The surface this binder covers is a patch of a thioredoxin-like protein from Filimonas lacunae where helical residues meet neighbouring loops, so it mixes an acidic side chain, amides, aromatic rings and exposed backbone. The binder is an antibody Fv, a VH and a VL domain, with each chain numbered sequentially from its first residue.

Target sequence: MAIILLCAFRADWETNLEKAKMKAAREHKYILLNFSGSDWCGPCIRLKETLFSSTAFVQFADSSLVLLNADFPRQKKNRLTAQQQQLNNQLADQYNPSGNFPMTILLNAEGKPVKEWIGIPKEDGFGFITEINTIIHGK

Starting design: VH: EVQLVESGGGLVQPGGSLRLSCAASEFTISTYSMSWVRQAPGKGLEWVSVIRVRGQTYYADSVKGRFTISRDSSKNTLYLQMNSLRAEDTAVYYCARVRALQGSDYWGQGTLVTVSS VL: DIQMTQPPSPLFASVGDRVTITCRASQSIDIALAWYQQKPGKAPKLLIYKFDELKSGVPSRFSGSGSETEFTLTISSLQPDDFATYYCQQSKGNKYTFGQGTKVEIK

Here is the predicted structure of the unmutated complex.
């Protein structure tokens, strides 16, 4: 378990949509939902290690987003609890029915999709943040 | 338990039209992707069409432009409008509920469509 | 489009046999592989999803394995109720293609 000594060294990712919605409503934030295959999806691993771990993204997310992760590991040693698997399956039915990995979706606090990125976002890290910031503050 | 009941099959001449219905119970049809799958006599399963939660539709090449999948959330019913029917469309048509990454977890019992002069 | 290949049908077997049925995808489908059982005059029944997860109510003698493009359905000890046709299906993307089916028949 990593110890976070200062805000924003590592972002905290929610794993429950209803908790994410409540936090987003309370804090007046949008939800960024990510679909990942943590032990088989190379692009998913790169996205986590680069974009989502960057200082700029973590600082932006701390102020503007509730982060929500839906993981779909393949190896038995990494298998999630039955309850978490059910939650992730329900998220995929609703937001990723085509089964894209990685898949990133910006939701409002009610869970309505407002933007999606299939695969690794084409913009660099600052471009990605700017795009989200424009969406959040423009509408 | 989840139930899917197809209806609307029958005998139709080539070039004709037919609309299949699939009534769903024990779940809200608009909260899942829904599909049609057909099986010609003595043949294997062939996916026909899907409608997504958000309303996007996709079709097998063999039916694209002739078939239209739709739903009516107020009636909790899935439809397949089949136009310009051909003899090769003769099959049992199944309605199925789709789960992401899982295929189809519930199926109806099917309705037979026969396209013959 | 992703093609699914199931090699030869019929497959002859006896009660008690270990039966394996293979399925190959023309490109990677990640984990998105399902197996169905179908008996004559009946709708298909989902057995296994996400390549190795058993649907509730399916006997534990059924199992799935594989990865990416090569997948296997195993029946550890064939029972009389298991003589049927088995289909694999990929569910990656927007078109859900089936294999051609493998009929398991009594030897």
């Amino acid at each position: 378990m990593a110890i976070i000594l200062l805000c924003a060294f590592r972002a905290d990712w929610e794993t429950n949509l209803e908790k994410a919605k409540m936090k987003a409503a309370r804090e007046h934030k949008y939800i960024l939902l990510n679909f990942s295959g943590s032990d088989w999806c190379g692009p998913c691993i790169r996205l986590k290690e680069t974009l989502f771990s960057s200082t700029a993204f973590v600082q932006f997310a701390d102020s503007s987003l509730v982060l929500l992760n839906a993981d779909f590991p393949r190896q038995k040693k990494n298998r999630l609890t039955a309850q978490q698997q059910q939650l992730n399956n329900q998220l995929a039915d609703q937001y990723n029915p085509s089964g894209n990995f990685p898949m990133t979706i910006l939701l409002n606090a009610e869970g309505k999709p407002v933007k999606e990125w299939i695969g690794i976002p084409k913009e660099d890290g600052f471009g990605f943040i700017t795009e989200i910031n424009t969406i959040i503050h423009g509408k | 338990e989840v139930q899917l009941v197809e209806s609307g099959g029958g005998l139709v001449q080539p070039g004709g039209s037919l609309r299949l219905s699939c009534a769903a119970s024990e779940f809200t049809i608009s909260t899942y992707s829904m599909s049609w799958v057909r099986q010609a006599p003595g043949k294997g399963l062939e996916w026909v069409s899907v409608i997504r939660v958000r309303g996007q539709t996709y079709y097998a090449d063999s039916v694209k432009g002739r078939f239209t999948i739709s739903r009516d959330s107020s009636k909790n019913t899935l439809y397949l409008q089949m136009n310009s029917l051909r003899a090769e469309d003769t099959a049992v048509y199944y309605c199925a509920r789709v789960r992401a990454l899982q295929g189809s977890d519930y199926w109806g019992q099917g309705t037979l469509v026969t396209v013959s002069s | 489009d992703i093609q699914m290949t199931q090699p030869p049908s019929p497959l002859f077997a006896s009660v008690g046999d270990r039966v394996t049925i293979t399925c190959r995808a023309s490109q990677s489908i990640d984990i998105a592989l399902a197996w169905y059982q179908q008996k004559p005059g009946k709708a298909p029944k989902l057995l296994i999803y996400k390549f190795d997860e058993l649907k509730s109510g399916v006997p534990s003698r059924f199992s799935g394995s594989g990865s990416e493009t090569e997948f296997t359905l195993t029946i550890s000890s064939l029972q009389p109720d298991d003589f049927a046709t088995y289909y694999c299906q990929q569910s990656k993307g927007n078109k859900y293609t089936f294999g051609q089916g493998t009929k398991v028949e009594i030897k």

On the target, the helical part of the site includes Q85, N89, Q90, A92, D93, Q94 and Y95. The loops add W40, from the active-site motif typical of thioredoxins, along with F72, R74, the stretch N96 to F101, and G111 to P113.

In the starting model, VH R99 paired with the target's D93, VH L101 sat against the target's F72 and F101, and VH R52 and R54 reached the target's P97 and P113. The VL lay mainly over the target's W40, R74 and S98. Every structure and every effect on binding described here is a model's prediction, presumably a reasonable guess, and none was measured.

Each variant below was built on the best design so far, called the baseline.

## Variant 1: VH 54, VH 99 and VL 96

The mutations were R to L at VH position 54 (CDR-H2), R to V at VH position 99 (CDR-H3) and Y to Q at VL position 96 (CDR-L3). This variant was far inferior by the score, and the baseline stood. VH R54 had paired with the target's E116 and touched P113, VH R99 had paired with the target's D93, and VL Y96 had only brushed P97. The variant gave no reliable pose, so its new contacts can't be read. Losing two positive charges that faced acidic target residues probably hurt, though the three mutations can't be separated.

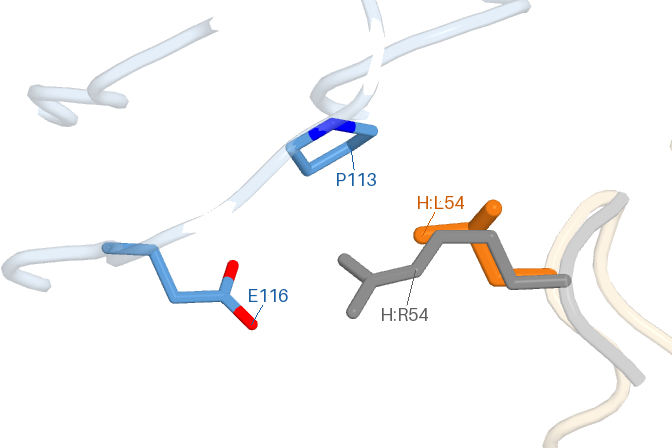
Close-up of R to L at VH position 54, laid onto the earlier design's pose, with the old side chain gray, the new one orange and the target's P113 and E116 blue. Dashes in these pictures mark polar contacts in a single prediction; some don't hold up in repeat predictions, and the text doesn't count them.

## Variant 2: VH 98 and VL 91

Here V became S at VH position 98 (CDR-H3) and S became L at VL position 91 (CDR-L3). Binding was predicted to diminish, so the baseline was kept. VH residue 98 skimmed the target's D93 before and after, while VL L91 lost the slight touch S91 had made on S98. Elsewhere, VH Y32 let go of the target's D93, but VH V53 moved onto D93 and Q94, and VH Q102 formed an H-bond to N89. These contacts don't explain the decline.

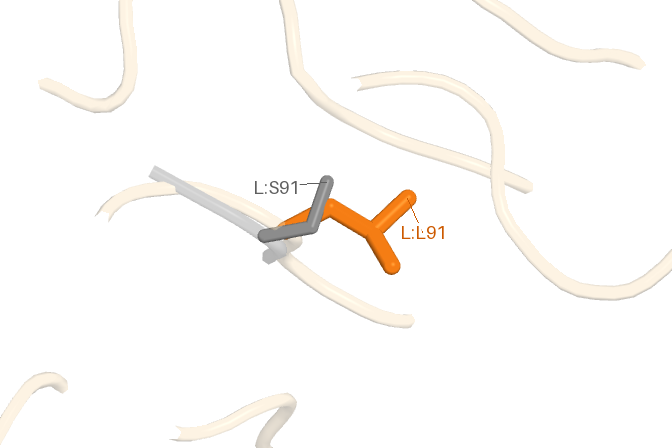
Close-up of S to L at VL position 91, with no target residue close enough to be drawn.

## Variant 3: VH 54 and VL 52

The next pair was R to Y at VH position 54 (CDR-H2) and D to Y at VL position 52 (CDR-L2). In silico it performed about as well as the baseline, which was retained. VH Y54 still touched the target's P113 but gave up the salt bridge with E116. VL Y52 exchanged its predecessor's salt bridge with the target's R79 for broader contact with R74, K76 and R79. The added aromatic surface may have offset the lost charge pairs.

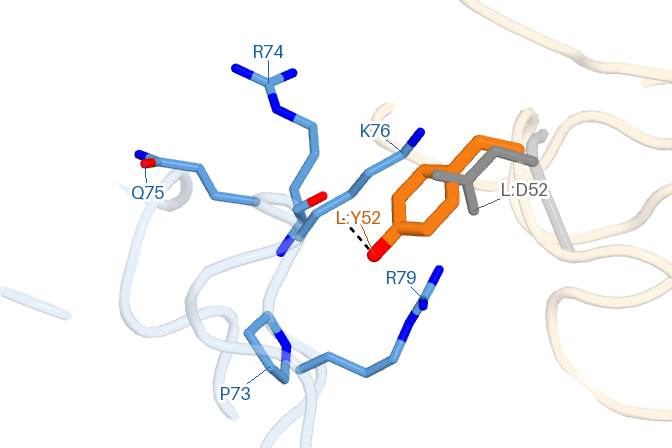
Close-up of D to Y at VL position 52, with the target's P73, R74, Q75, K76 and R79.

## Variant 4: VH 52 and VL 30

This variant combined R to Y at VH position 52 (CDR-H2) with D to L at VL position 30 (CDR-L1). It outperformed the baseline in silico and replaced it. VH Y52 kept both of the arginine's contacts, against the target's P97 and by H-bond to S98. VL residue 30 moved from the target's W40 to F101, while VL I31 shifted from R74 to W40. An apolar leucine is probably a better match for a phenylalanine than a charged aspartate, but the two mutations share the credit.

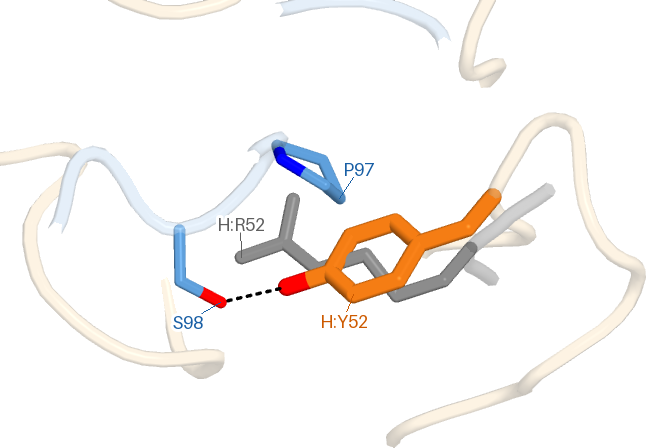
Close-up of R to Y at VH position 52, with the target's P97 and S98.

## Variant 5: VH 100, VL 31 and VL 94

Three mutations came together: A to E at VH position 100 (CDR-H3), I to S at VL position 31 (CDR-L1) and N to Q at VL position 94 (CDR-L3). The modelled interface deteriorated badly, with no dependable pose, and the baseline stayed. VH A100 had nestled against the target's A92 and P97, its backbone H-bonded to D93. VL I31 had covered the target's W40, and VL N94 had grazed S98. A larger, negative side chain beside the acidic D93 is a likely problem, though the blame can't be divided.

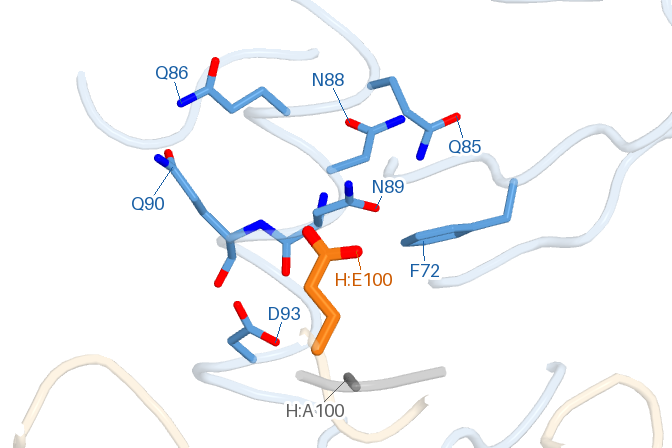
Close-up of A to E at VH position 100, laid onto the earlier design's pose, with the target's F72, Q85, Q86, N88, N89, Q90 and D93.

## Variant 6: VL 91 and VL 94

Two CDR-L3 mutations were made, S to R at VL position 91 and N to L at VL position 94. The result was far inferior by the score, leaving the baseline in place. Both positions had only light contact with the target's S98, and that didn't change. What disappeared lay nearby: the H-bond from VH Y52 to the target's S98, the contact of VL L30 with F101, and the H-bond from VL K92 to N100. The bulkier side chains may have disturbed these neighbours.

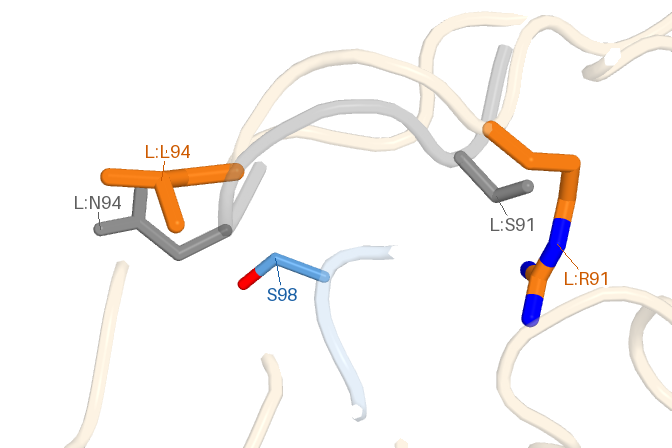
Close-up of S to R at VL position 91 and N to L at VL position 94, with the target's S98.

## Variant 7: VL 32

A single mutation, A to N at VL position 32 (CDR-L1), was tested. It was predicted to boost binding and became the new baseline. A32 had made no lasting contact with the target, whereas the N32 side chain lay against G99 and H-bonded to its backbone. VH R54 also swapped its salt bridge with the target's E116 for contact with Y95. A polar side chain probably suits the exposed backbone here.

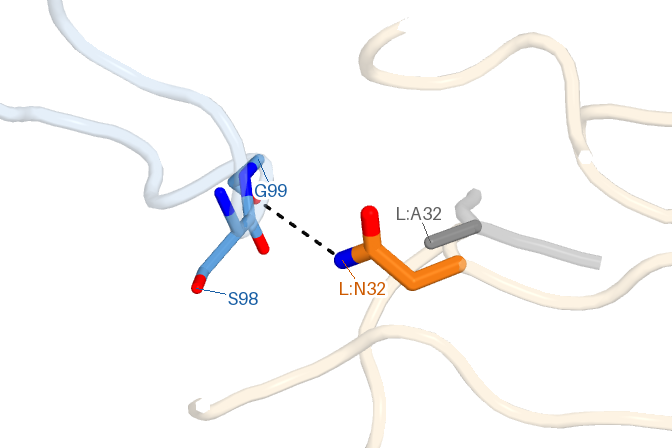
Close-up of A to N at VL position 32, with the target's S98 and G99.

## Variant 8: VH 53, VH 54 and VL 96

V to W at VH position 53 and R to I at VH position 54, both in CDR-H2, were joined by Y to F at VL position 96 (CDR-L3). The variant underperformed the baseline by a wide margin in silico and was dropped. VH W53 gained the target's D93 while holding Q94. VH I54, however, only skimmed Q94, where R54 had also covered Y95 and P113, and VL F96 lost its slight touch on P97 and S98. The shorter isoleucine probably covered too little, but the three changes remain entangled.

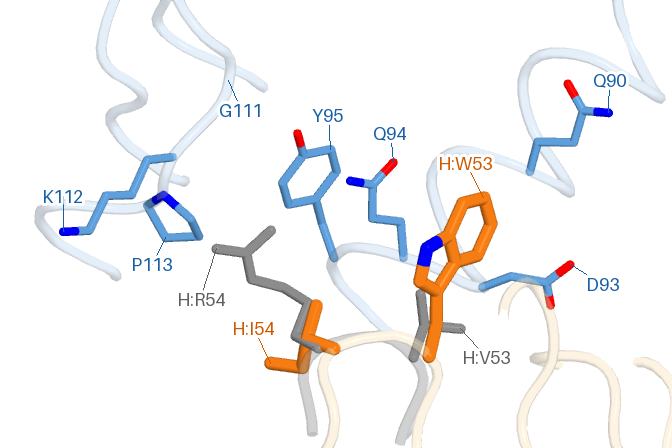
Close-up of V to W at VH position 53 and R to I at VH position 54, with the target's Q90, D93, Q94, Y95, G111, K112 and P113.

## Variant 9: VH 54, VL 50 and VL 91

This time the mutations were R to L at VH position 54 (CDR-H2), K to N at VL position 50 (CDR-L2) and S to T at VL position 91 (CDR-L3). Together they were predicted to diminish binding, and the baseline held. VH L54 kept the arginine's contacts with the target's Q94, Y95 and P113, and VL residues 50 and 91 still just grazed R74 and S98. VL I31 and E53 gained contacts with the target's R74, but VL N32 came away from G99 and VL N94 lost an H-bond to S98. Those two losses may account for the decline.

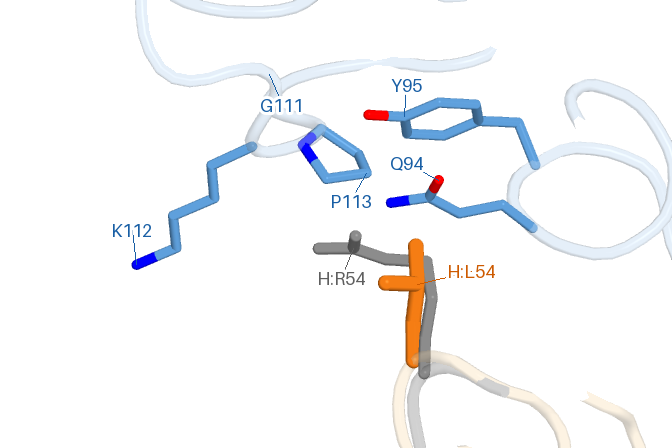
Close-up of R to L at VH position 54, with the target's Q94, Y95, G111, K112 and P113.

## Variant 10: VH 99 and VL 96

R to T at VH position 99 and Y to F at VL position 96, one in CDR-H3 and the other in CDR-L3, were combined. The modelled interface deteriorated sharply, so the baseline was unchanged. VH R99 had held the target's D93 through a salt bridge and close contact, while T99 merely brushed it. VL F96 kept a slight touch on the target's P97, and VL D52 lost its salt bridge with R74. Threonine has no charge to pair with D93, which probably mattered, although the second mutation clouds the point.

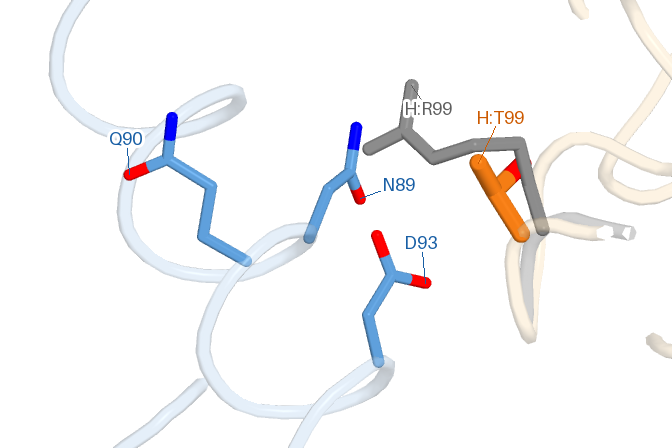
Close-up of R to T at VH position 99, with the target's N89, Q90 and D93.

## Variant 11: VL 93

G was changed to N at VL position 93 (CDR-L3), alone. The score was essentially level, and the baseline was kept. The glycine's backbone H-bond to the target's S98 gave way to a glancing touch, and H-bonds from VH Y52 to S98 and from VL K92 to N100 vanished too. The contacts don't show what made up for these losses.

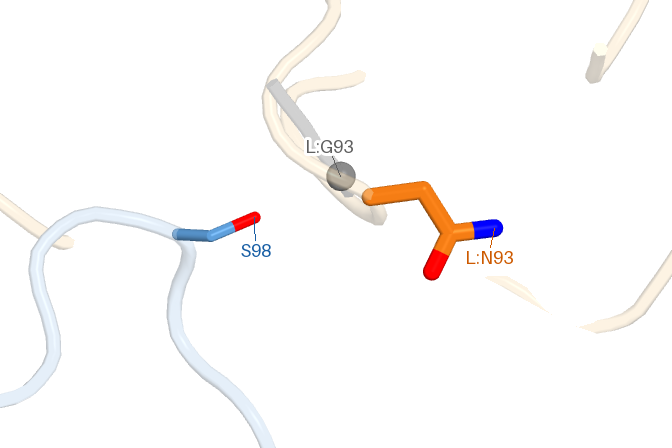
Close-up of G to N at VL position 93, with the target's S98.

## Variant 12: VL 91 and VL 93

The CDR-L3 pair here was S to Y at VL position 91 and G to R at VL position 93. It was inferior by the score, and the baseline remained. Both new side chains only skimmed the target's S98, and the backbone H-bond from VL G93 was lost. VH R54 regained its salt bridge with the target's E116 but left Y95. Since asparagine at position 93 lost the same backbone bond at no predicted cost, the added bulk is the likelier culprit.

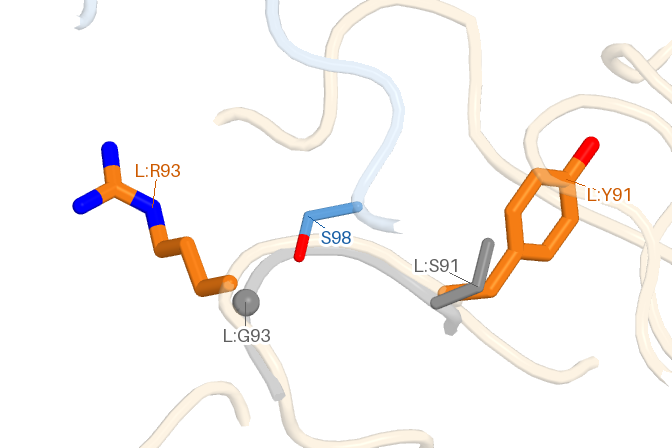
Close-up of S to Y at VL position 91 and G to R at VL position 93, with the target's S98.

## Variant 13: VH 101

The only mutation was L to E at VH position 101 (CDR-H3). Predicted binding fell steeply, no trustworthy pose emerged, and the baseline stood. L101 had rested against the target's F72, G99 and F101. A charged glutamate is probably a poor partner for two phenylalanines.

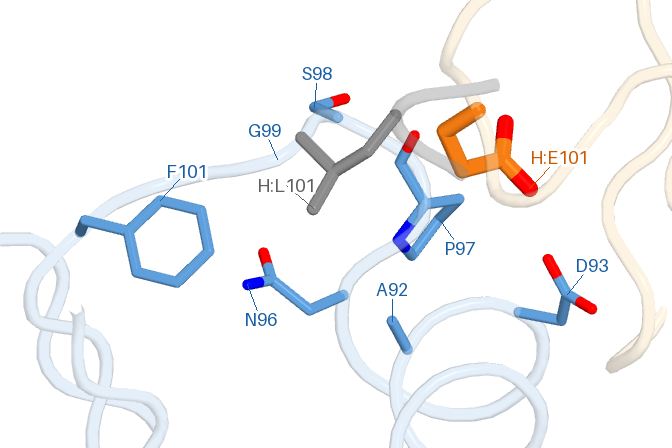
Close-up of L to E at VH position 101, laid onto the earlier design's pose, with the target's A92, D93, N96, P97, S98, G99 and F101.

## Variant 14: VH 53, VL 51 and VL 96

The mutations were V to I at VH position 53 (CDR-H2), F to I at VL position 51 (CDR-L2) and Y to K at VL position 96 (CDR-L3). The modelled interface improved, and this variant became the baseline. VH I53 moved from the target's Q94 to D93, VL I51 kept only a light touch on R74, and the VL K96 side chain H-bonded to the backbone of P97. VL L30 and I31 also spread further over the target's W40, R74 and F101, while VH Y52 lost its H-bond to S98. Lysine's polar end probably suits the exposed backbone, but no single mutation can claim the gain.

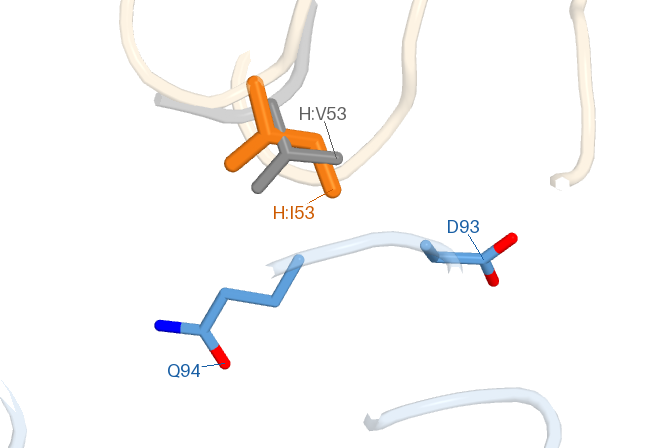
Close-up of V to I at VH position 53, with the target's D93 and Q94.

## Variant 15: VH 101 and VL 91

L to T at VH position 101 and S to N at VL position 91, both in CDR3 loops, were tried together. The variant came out on a par with the baseline, which was not replaced. VH T101 kept the target's F101 but lost F72, and VL N91 grazed P97 and S98 much as the serine had. Threonine is smaller than leucine but uncharged, which may be why it was tolerated.

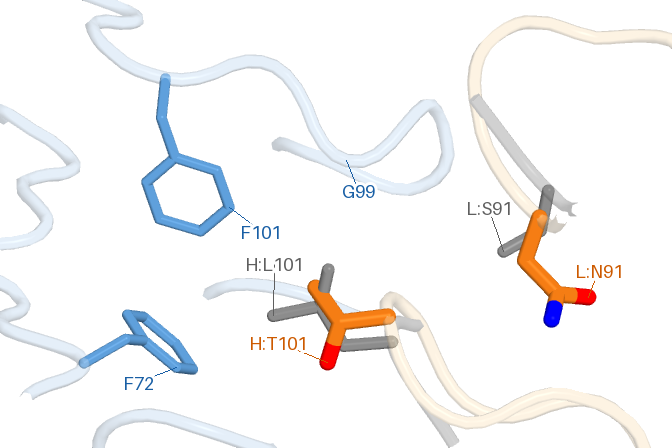
Close-up of L to T at VH position 101 and S to N at VL position 91, with the target's F72, G99 and F101.

## The overall best

The best design was the baseline set by variant 14, predicted to be far superior to the start. It carries Y52 and I53 in VH, and L30, N32, I51 and K96 in VL.

Final design: VH: EVQLVESGGGLVQPGGSLRLSCAASEFTISTYSMSWVRQAPGKGLEWVSVIYIRGQTYYADSVKGRFTISRDSSKNTLYLQMNSLRAEDTAVYYCARVRALQGSDYWGQGTLVTVSS VL: DIQMTQPPSPLFASVGDRVTITCRASQSILINLAWYQQKPGKAPKLLIYKIDELKSGVPSRFSGSGSETEFTLTISSLQPDDFATYYCQQSKGNKKTFGQGTKVEIK

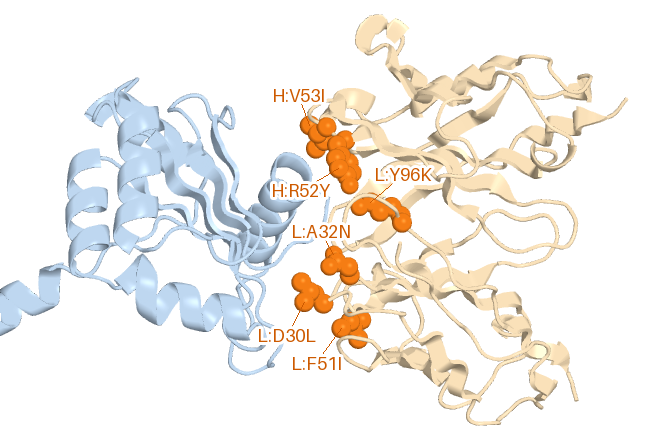
The whole final complex, with the target pale blue, the binder pale orange and the side chains that differ from the start shown as orange spheres.

## What this target wants from a binder

The predictions favor a positive charge at VH 99 facing the target's D93. Both neutral replacements came in far weaker variants, though each time alongside a change at VL 96. VH 101 should be uncharged and preferably apolar against the target's F72 and F101: glutamate failed badly on its own, while threonine held level in a pair. At VH 100, a small residue beside A92 and D93 looks safest, although glutamate was tried only in company.

In VL, the clearest single lesson is asparagine at position 32, which reaches the backbone of the target's G99. Apolar residues at 30 and 31 suit W40 and F101, and lysine at 96 may help by reaching the backbone of P97. Both ideas rest on combined mutations.

In CDR-H2, tyrosine at VH 52 and isoleucine at VH 53 belonged to improved variants. At VH 54, arginine or tyrosine looks preferable to leucine or isoleucine, again with doubt. Near the target's S98, the predictions favor avoiding bulk at VL 91 and keeping asparagine at VL 94. VL 93 tolerated asparagine, but arginine there appeared only in a weaker pair.